User: How does this 67-residue minibinder sit on its target, an HPt domain-containing protein from the Bacteroidota/Chlorobiota group?

Target: MKTPYNYKFINTEYLYGVSENNDFLKKIFSLFKEQVQTLKKELPEFLNTKNYEDLAELIHKAKSSISIFGMTEQAESLKLLEKDIRNSLNPETYKDRIFDFISDCENAVSEIKILENTLS

Starting design: SARERREEALRRLERLPPAARRAVDELSRLDSLEEKLRAIERAAGEMPSDDIADEFIEVAWELVIAP

Backbone model:
Amino acid sequence: MKTPYNYKFINTEYLYGVSENNDFLKKIFSLFKEQVQTLKKELPEFLNTKNYEDLAELIHKAKSSISIFGMTEQAESLKLLEKDIRNSLNPETYKDRIFDFISDCENAVSEIKILENTLS
Amino acid sequence: SARERREEALRRLERLPPAARRAVDELSRLDSLEEKLRAIERAAGEMPSDDIADEFIEVAWELVIAP
């Protein structure tokens, strides 16, 4: 048996534990890809305009979405970031934390595309 | 904006079969993402067509998964 691709950002075991319906999974993947495009546009925008209320809300939403893909380390990082933003703590750290998260999302999308190609 | 996307999702839900509204209400009471995803898949399978099922999944994603 061949060794499958080594997924570093998404947790395929978790995903298959949720559903074995390939059409449903492909729809979930498509929605996540769309959300990543929204995050790439709006997270920097809210940060740059210091719209911290909308920034925290979008981070909260993103935390739920990436949890579907078992991105546990990223979800914990977002939880801490959301808490800092809502408490006005450590604002000098937000930019790097947000762009690191965006990079992780882009890598997750690349892995999702690989995973999609394995589905019938 | 997030508000606009949520408002649009609510309008889309109103145009779906009544079972879709009931499913979204039930999803809001579930404790875990795993339970929510399984319930979405089950409810989508009960929709009258694949197009309506896809629309329901999109609406549930916006309202319940990424609220």
């Amino acid at each position: 048996m061949k060794t499958p691709y080594n997924y570093k950002f998404i947790n395929t075991e978790y995903l298959y534990g949720v559903s074995e319906n390939n059409d449903f999974l492909k729809k979930i993947f498509s929605l996540f890809k769309e959300q990543v495009q929204t995050l790439k546009k709006e997270l920097p925008e809210f940060l740059n305009t210091k719209n911290y209320e909308d920034l925290a809300e979008l981070i909260h939403k993103a935390k739920s979405s990436i949890s579907i893909f078992g991105m546990t380390e990223q979800a914990e990082s977002l939880k801490l970031l959301e808490k800092d933003i809502r408490n006005s703590l450590n604002p000098e750290t937000y930019k790097d934390r947000i762009f690191d998260f965006i990079s992780d999302c882009e890598n997750a999308v690349s892995e999702i595309k690989i995973l999609e190609n394995t589905l019938s | 904006s997030a508000r606009e996307r949520r408002e649009e999702a609510l309008r889309r839900l109103e145009r779906l079969p009544p079972a879709a509204r009931r499913a979204v209400d039930e999803l809001s009471r579930l404790d875990s993402l795993e339970e929510k995803l399984r319930a979405i898949e089950r409810a989508a399978g009960e929709m009258p067509s694949d197009d309506i099922a896809d629309e329901f999944i999109e609406v549930a994603w916006e309202l319940v998964i990424a609220p």

Reply: It binds mainly through its third and fourth helices in the model. Binder Trp61 lies among target Ile28, Leu31, Phe32, Ser65 and Ile68, while binder Leu33, Leu37, Ile40, Ile57 and Ile65 cover a hydrophobic surface including target Val18, Phe24 and Ile68. Salt bridges join binder Arg5 to target Glu42 and binder Glu58 to target Lys27. All structures and outcomes here are computed, and none is measured.

User: What happens with lysine in place of Arg5, leucine in place of Glu41 and methionine in place of Trp61 in the binder?

Reply: Predicted binding is greatly reduced. The mutant cannot be placed reliably, so its contacts are unknown. Losing the broad tryptophan ring is a plausible cause, but the three mutations cannot be separated.

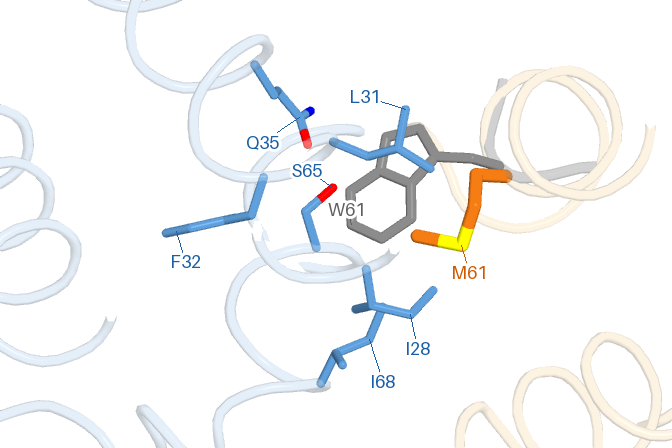
Methionine (orange) in place of Trp61 (gray), laid onto the earlier pose, with target residues including Ile28, Leu31 and Phe32 in blue. Each close-up shows one of several predicted models, with close polar atoms joined by dashes; only those that persist from model to model count as bonds in the text.

User: And arginine in place of Glu34, alanine in place of Glu41 and asparagine in place of Asp54?

Reply: This is a predicted gain, and the mutant becomes the running best. Binder Ala41 gives up a hydrogen bond to target Ser19 but stays against Phe24, and binder Arg38 gains contact with target Val18. Arg34 and Asn54 only graze the target. Removing negative charge may help, though no single mutation can take the credit.

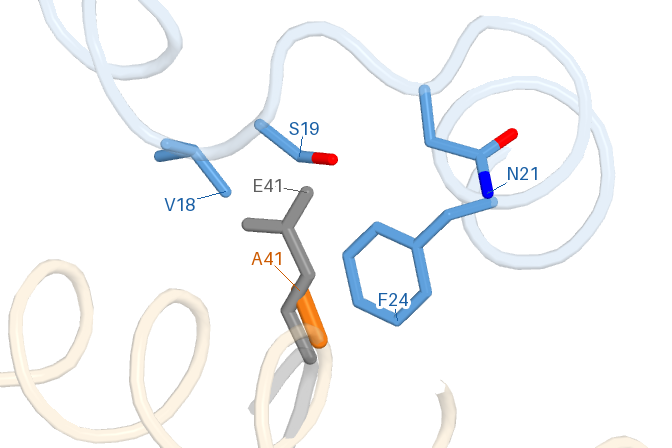
Alanine in place of Glu41, near target Val18, Ser19 and Phe24.

User: What about valine in place of Ala2, phenylalanine in place of Ala41 and phenylalanine in place of Trp61?

Reply: The modelled interface deteriorates. Binder Val2 and Phe41 both reach more of the target, but Phe61 keeps only target Leu31, losing Ile28, Phe32 and Ile68. That central loss may outweigh the additions.

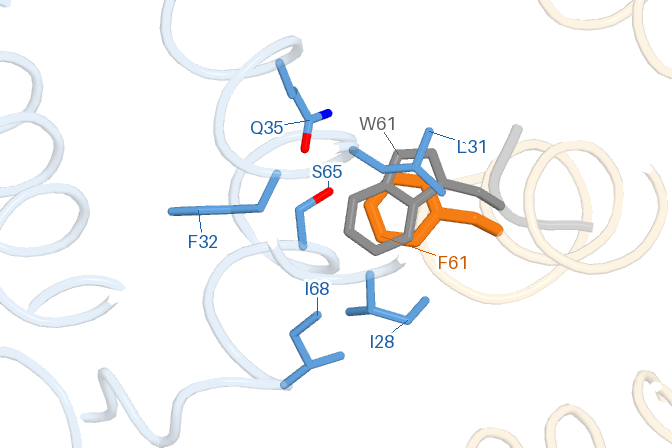
Phenylalanine in place of Trp61, with target Ile28, Leu31, Phe32 and Ile68.

User: How about isoleucine in place of Arg3, glutamine in place of Leu37 and tyrosine in place of Trp61?

Reply: The predicted loss is large. Binder Tyr61 hydrogen-bonds to target Ser65 but leaves Ile28, Leu31 and Phe32, while binder Gln37 puts a polar amide against target Val18 and Ile68. Both probably weaken hydrophobic packing. Position 3 stays off the interface.

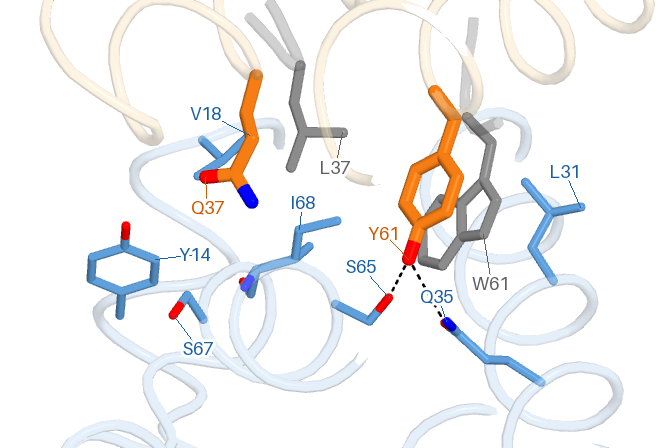
Tyrosine in place of Trp61 and glutamine in place of Leu37, with target Val18, Ser65 and Ile68.

User: What does leucine in place of Pro67 do?

Reply: It sharply reduces predicted binding. Either side chain only brushes the target, but the backbone hydrogen bonds from binder Ile65 and Ala66 to target Ser64 and Lys61 disappear. Proline's rigid ring may hold the tail in shape for them.

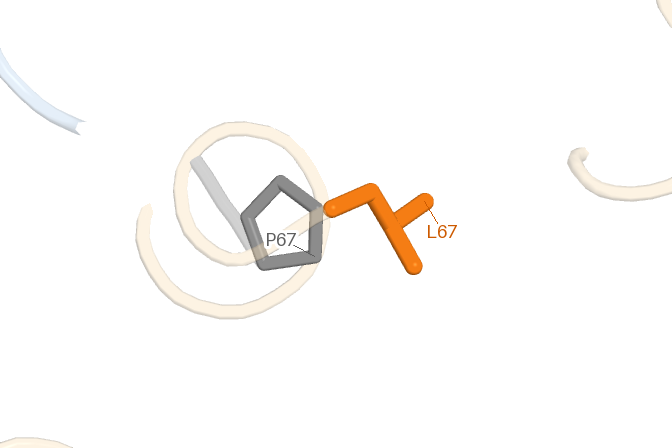
Leucine in place of Pro67, with the old binder laid onto the new pose.

User: And proline in place of Ala2?

Reply: Predicted binding is improved, making this the running best. Where alanine only skimmed target Glu57, proline rests against Phe46, Asp54, Glu57, Leu58 and Lys61. Proline is well tolerated at the start of a helix, and its ring probably supplies an extra anchor.

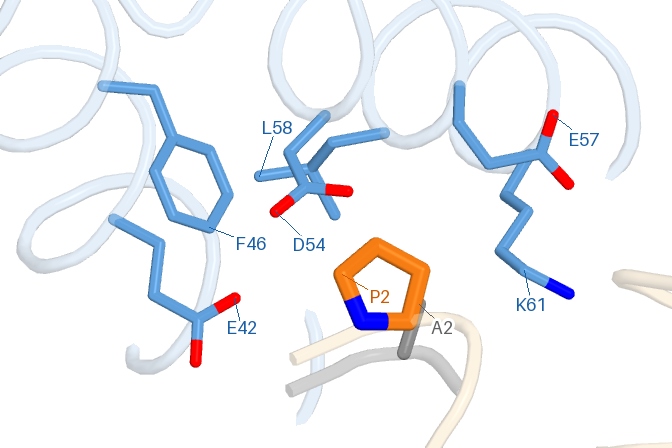
Proline in place of Ala2, with target Phe46, Glu57, Leu58 and Lys61.

User: What comes of alanine in place of Leu27, threonine in place of Ser32 and isoleucine in place of Ala66?

Reply: The modelled interface improves, and all three mutations enter the running best. Binder Ile66 keeps the backbone hydrogen bond to target Lys61 and adds packing against Lys61, Ser64 and Ser65, although some polar contacts elsewhere lapse. Binder positions 27 and 32 have no lasting target contact, so Ile66 is the likeliest contributor, but it is not tested alone.

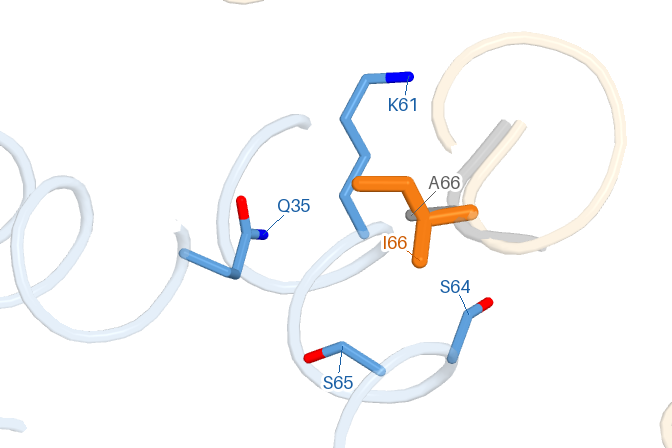
Isoleucine in place of Ala66, with target Lys61, Ser64 and Ser65.

User: What about lysine in place of Leu33, tyrosine in place of Leu37 and tyrosine in place of Ile66?

Reply: A large predicted loss follows. Both tyrosines form hydrogen bonds, yet binder positions 33 and 65 lose target Ile68, binder Ile40 loses target Phe24, and binder Trp61 loses target Phe32. The bulkier, more polar side chains may unseat the hydrophobic face.

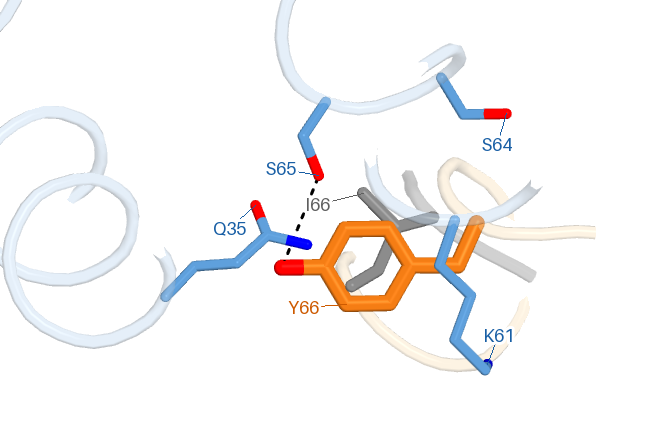
Tyrosine in place of Ile66, with target Gln35, Lys61, Ser64 and Ser65.

User: And leucine in place of Arg34, valine in place of Ile57 and valine in place of Ile65?

Reply: Predicted binding is much reduced. The valines keep their target partners and binder Leu34 meets target Val18, but binder Pro2's packing and Ile66's backbone hydrogen bond with target Lys61 are lost. Shorter side chains may shift the fit, though the contacts hardly explain so large an effect.

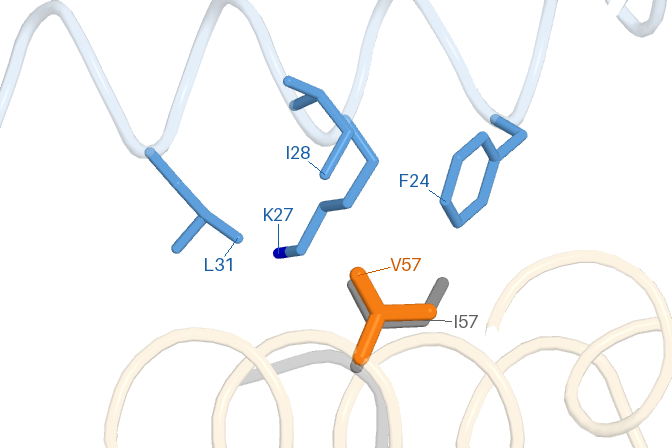
Valine in place of Ile57, with target Phe24 and Lys27.

User: How does a mutant fare with proline in place of Asp31, glutamine in place of Met47 and threonine in place of Ser49?

Reply: Predicted binding is essentially unchanged, so the running best stands. All three lie in binder loops and make no persistent contact with the target before or after.

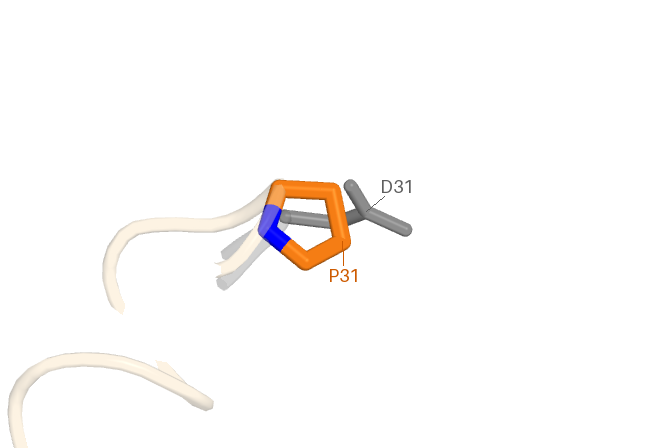
Proline in place of Asp31, with no target residue close enough to show.

User: What about phenylalanine in place of Leu37, isoleucine in place of Arg38 and aspartate in place of Asn54?

Reply: Together they give a predicted loss. Binder Phe37 additionally reaches target Phe24 and Ile28, but binder Ile40 loses Phe24, which suggests crowding. Binder Ile38 cannot make arginine's hydrogen bond to the backbone of target Gly17, while position 54 stays against target Lys27.

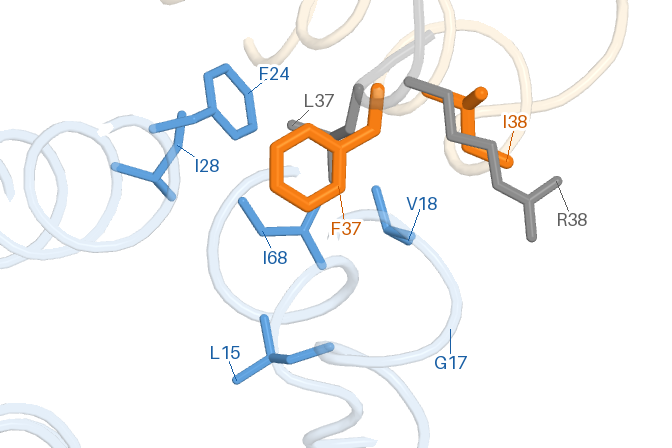
Phenylalanine in place of Leu37 and isoleucine in place of Arg38, with target Gly17, Val18, Phe24 and Ile28.

User: And methionine in place of Leu37?

Reply: The modelled interface is about as good as before, and leucine stays. Methionine keeps target Val18 and Ile68 and extends to Phe24 and Ile28. A flexible hydrophobic chain seems to fit, but its added reach brings no evident benefit.

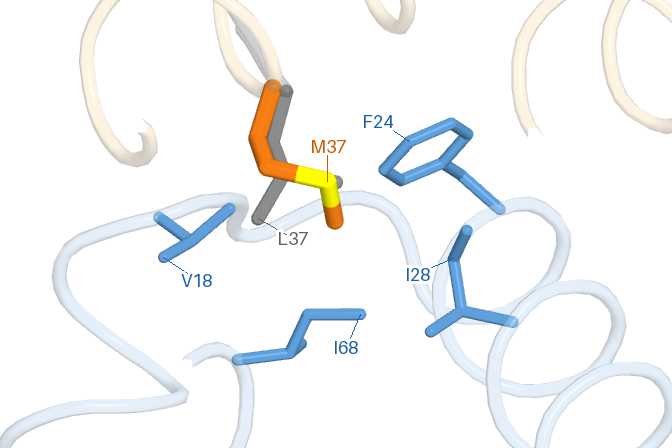
Methionine in place of Leu37, with target Val18, Phe24, Ile28 and Ile68.

User: What happens with serine in place of Arg38, glutamine in place of Ala41 and glutamine in place of Glu58?

Reply: Predicted binding holds about level, and none is carried forward. The binder loses its hydrogen bond to target Gly17 and its salt bridge to Lys27, while binder Gln41 bonds to target Ser19. Either the changes offset each other or these polar contacts matter little.

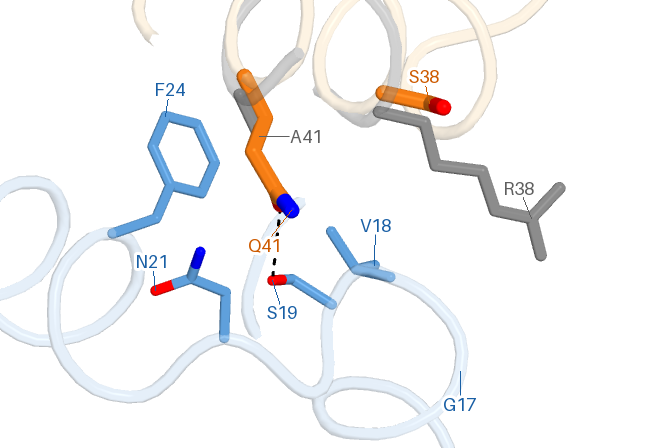
Glutamine in place of Ala41 and serine in place of Arg38, with target Gly17, Ser19 and Phe24.

User: What does proline in place of Leu37 do?

Reply: It reduces predicted binding. Proline still meets target Val18 and Ile68, but binder Trp61 loses its contact with Ile68. Lacking a backbone amide hydrogen, proline may distort the third helix and disturb neighbouring packing.

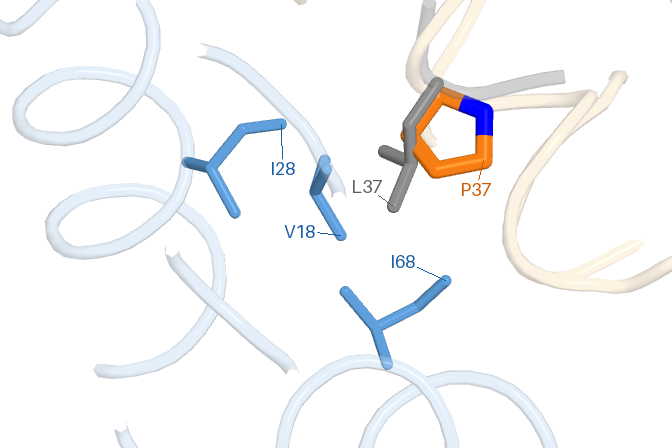
Proline in place of Leu37, with target Val18, Ile28 and Ile68.

User: How about glutamine in place of Arg38, tyrosine in place of Ile57 and isoleucine in place of Trp61?

Reply: The predicted loss is severe. No dependable bound arrangement emerges, so there are no new contacts to read. Isoleucine probably cannot fill the tryptophan's space, and tyrosine might crowd target Phe24 and Lys27.

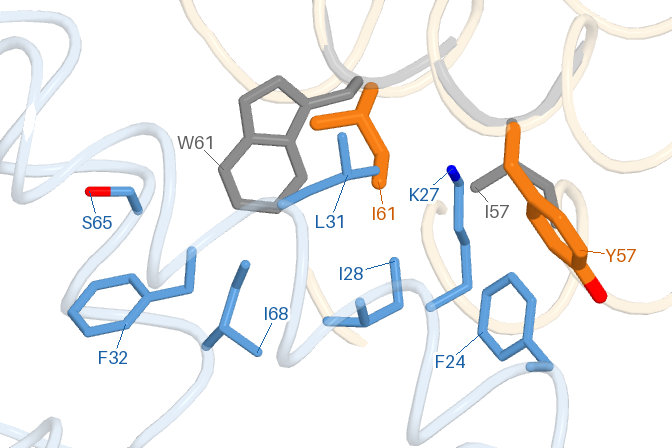
Isoleucine in place of Trp61 and tyrosine in place of Ile57, laid onto the earlier pose, with target Phe24, Lys27, Ile28 and Phe32.

User: And proline in place of Ser1, arginine in place of Ile40 and tyrosine in place of Asn54?

Reply: The modelled interface deteriorates greatly. Binder position 40 largely lets go of target Phe24, as position 54 does of target Lys27, while position 1 remains marginal. A charged arginine is probably a poor substitute on this hydrophobic patch, though its effect is not isolated.

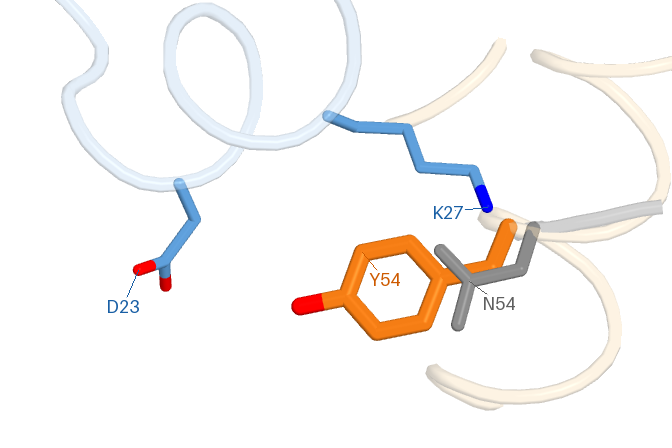
Tyrosine in place of Asn54, with target Asp23 and Lys27.

User: What about phenylalanine in place of Trp61, serine in place of Glu62 and leucine in place of Ile66?

Reply: Predicted binding is strongly reduced. Binder Phe61 falls short of target Phe32 and Ser65, and binder Leu66 loses target Ser64. Position 62 holds no stable contact either way, so thinner packing at the other two sites is the likelier cause.

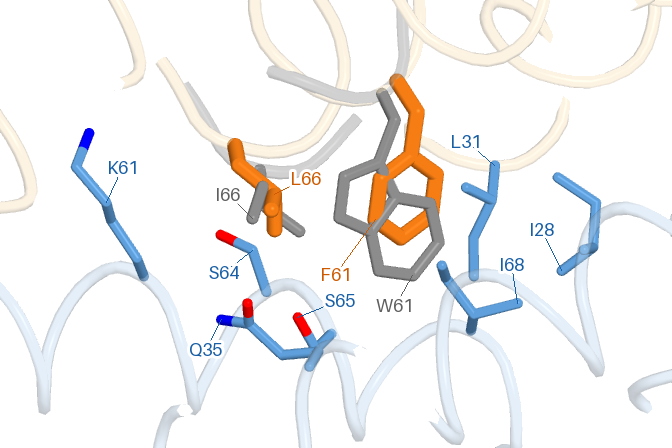
Phenylalanine in place of Trp61 and leucine in place of Ile66, with target Ile28, Leu31, Ser64 and Ser65.

User: What comes of phenylalanine in place of Pro2?

Reply: There is no clear predicted gain or loss, so proline stays. Phenylalanine covers much the same patch, including target Glu57, Leu58 and Lys61, which suggests that either ring can serve. Binder Arg5 loses its salt bridge to target Glu42 with no evident net cost.

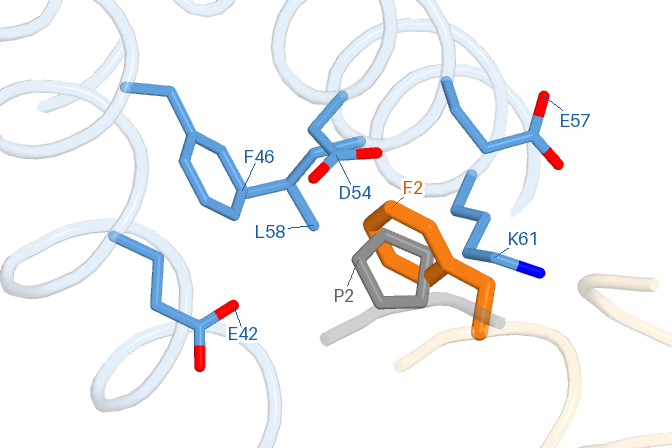
Phenylalanine in place of Pro2, with target Asp54, Glu57, Leu58 and Lys61.

User: And phenylalanine in place of Arg38?

Reply: Predicted binding is about unchanged, and arginine is retained. The hydrogen bond to target Gly17 goes and contact with Val18 becomes faint, so neither appears essential at this position.

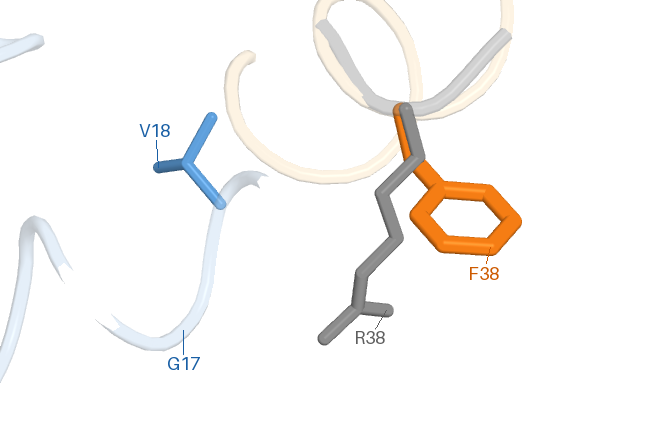
Phenylalanine in place of Arg38, with target Gly17 and Val18.

User: Which design is best overall?

Reply: It is the one carrying Pro2, Ala27, Thr32, Arg34, Ala41, Asn54 and Ile66. Its predicted binding is greatly improved over the start, and its interface is modelled with confidence.

Final design: SPRERREEALRRLERLPPAARRAVDEASRLDTLREKLRAIARAAGEMPSDDIANEFIEVAWELVIIP

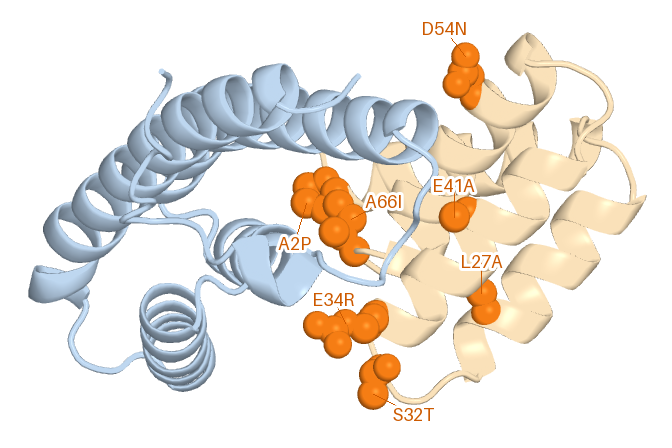
The final complex, with the target pale blue, the binder pale orange and side chains that differ from the start as orange spheres.

User: What does this target want from a binder?

Reply: The predictions favor a hydrophobic face centred on binder Trp61, whose broad ring spans target Ile28, Leu31, Phe32 and Ile68. Every mutant replacing it shows a predicted loss, although each carries other mutations too. Around it they favor aliphatic binder residues: Leu33, leucine or methionine at 37, and isoleucine at 40, 57 and 65.

Near target Lys61, they favor proline or phenylalanine at binder position 2 and a tail ending in Ile66 and Pro67, with its backbone hydrogen bonding intact. Binder position 38 and loop positions 31, 47 and 49 look tolerant. The predictions argue against shrinking Trp61, putting proline at 37, exchanging Pro67 for leucine, or bringing charged or polar groups into the hydrophobic core, even when they add hydrogen bonds.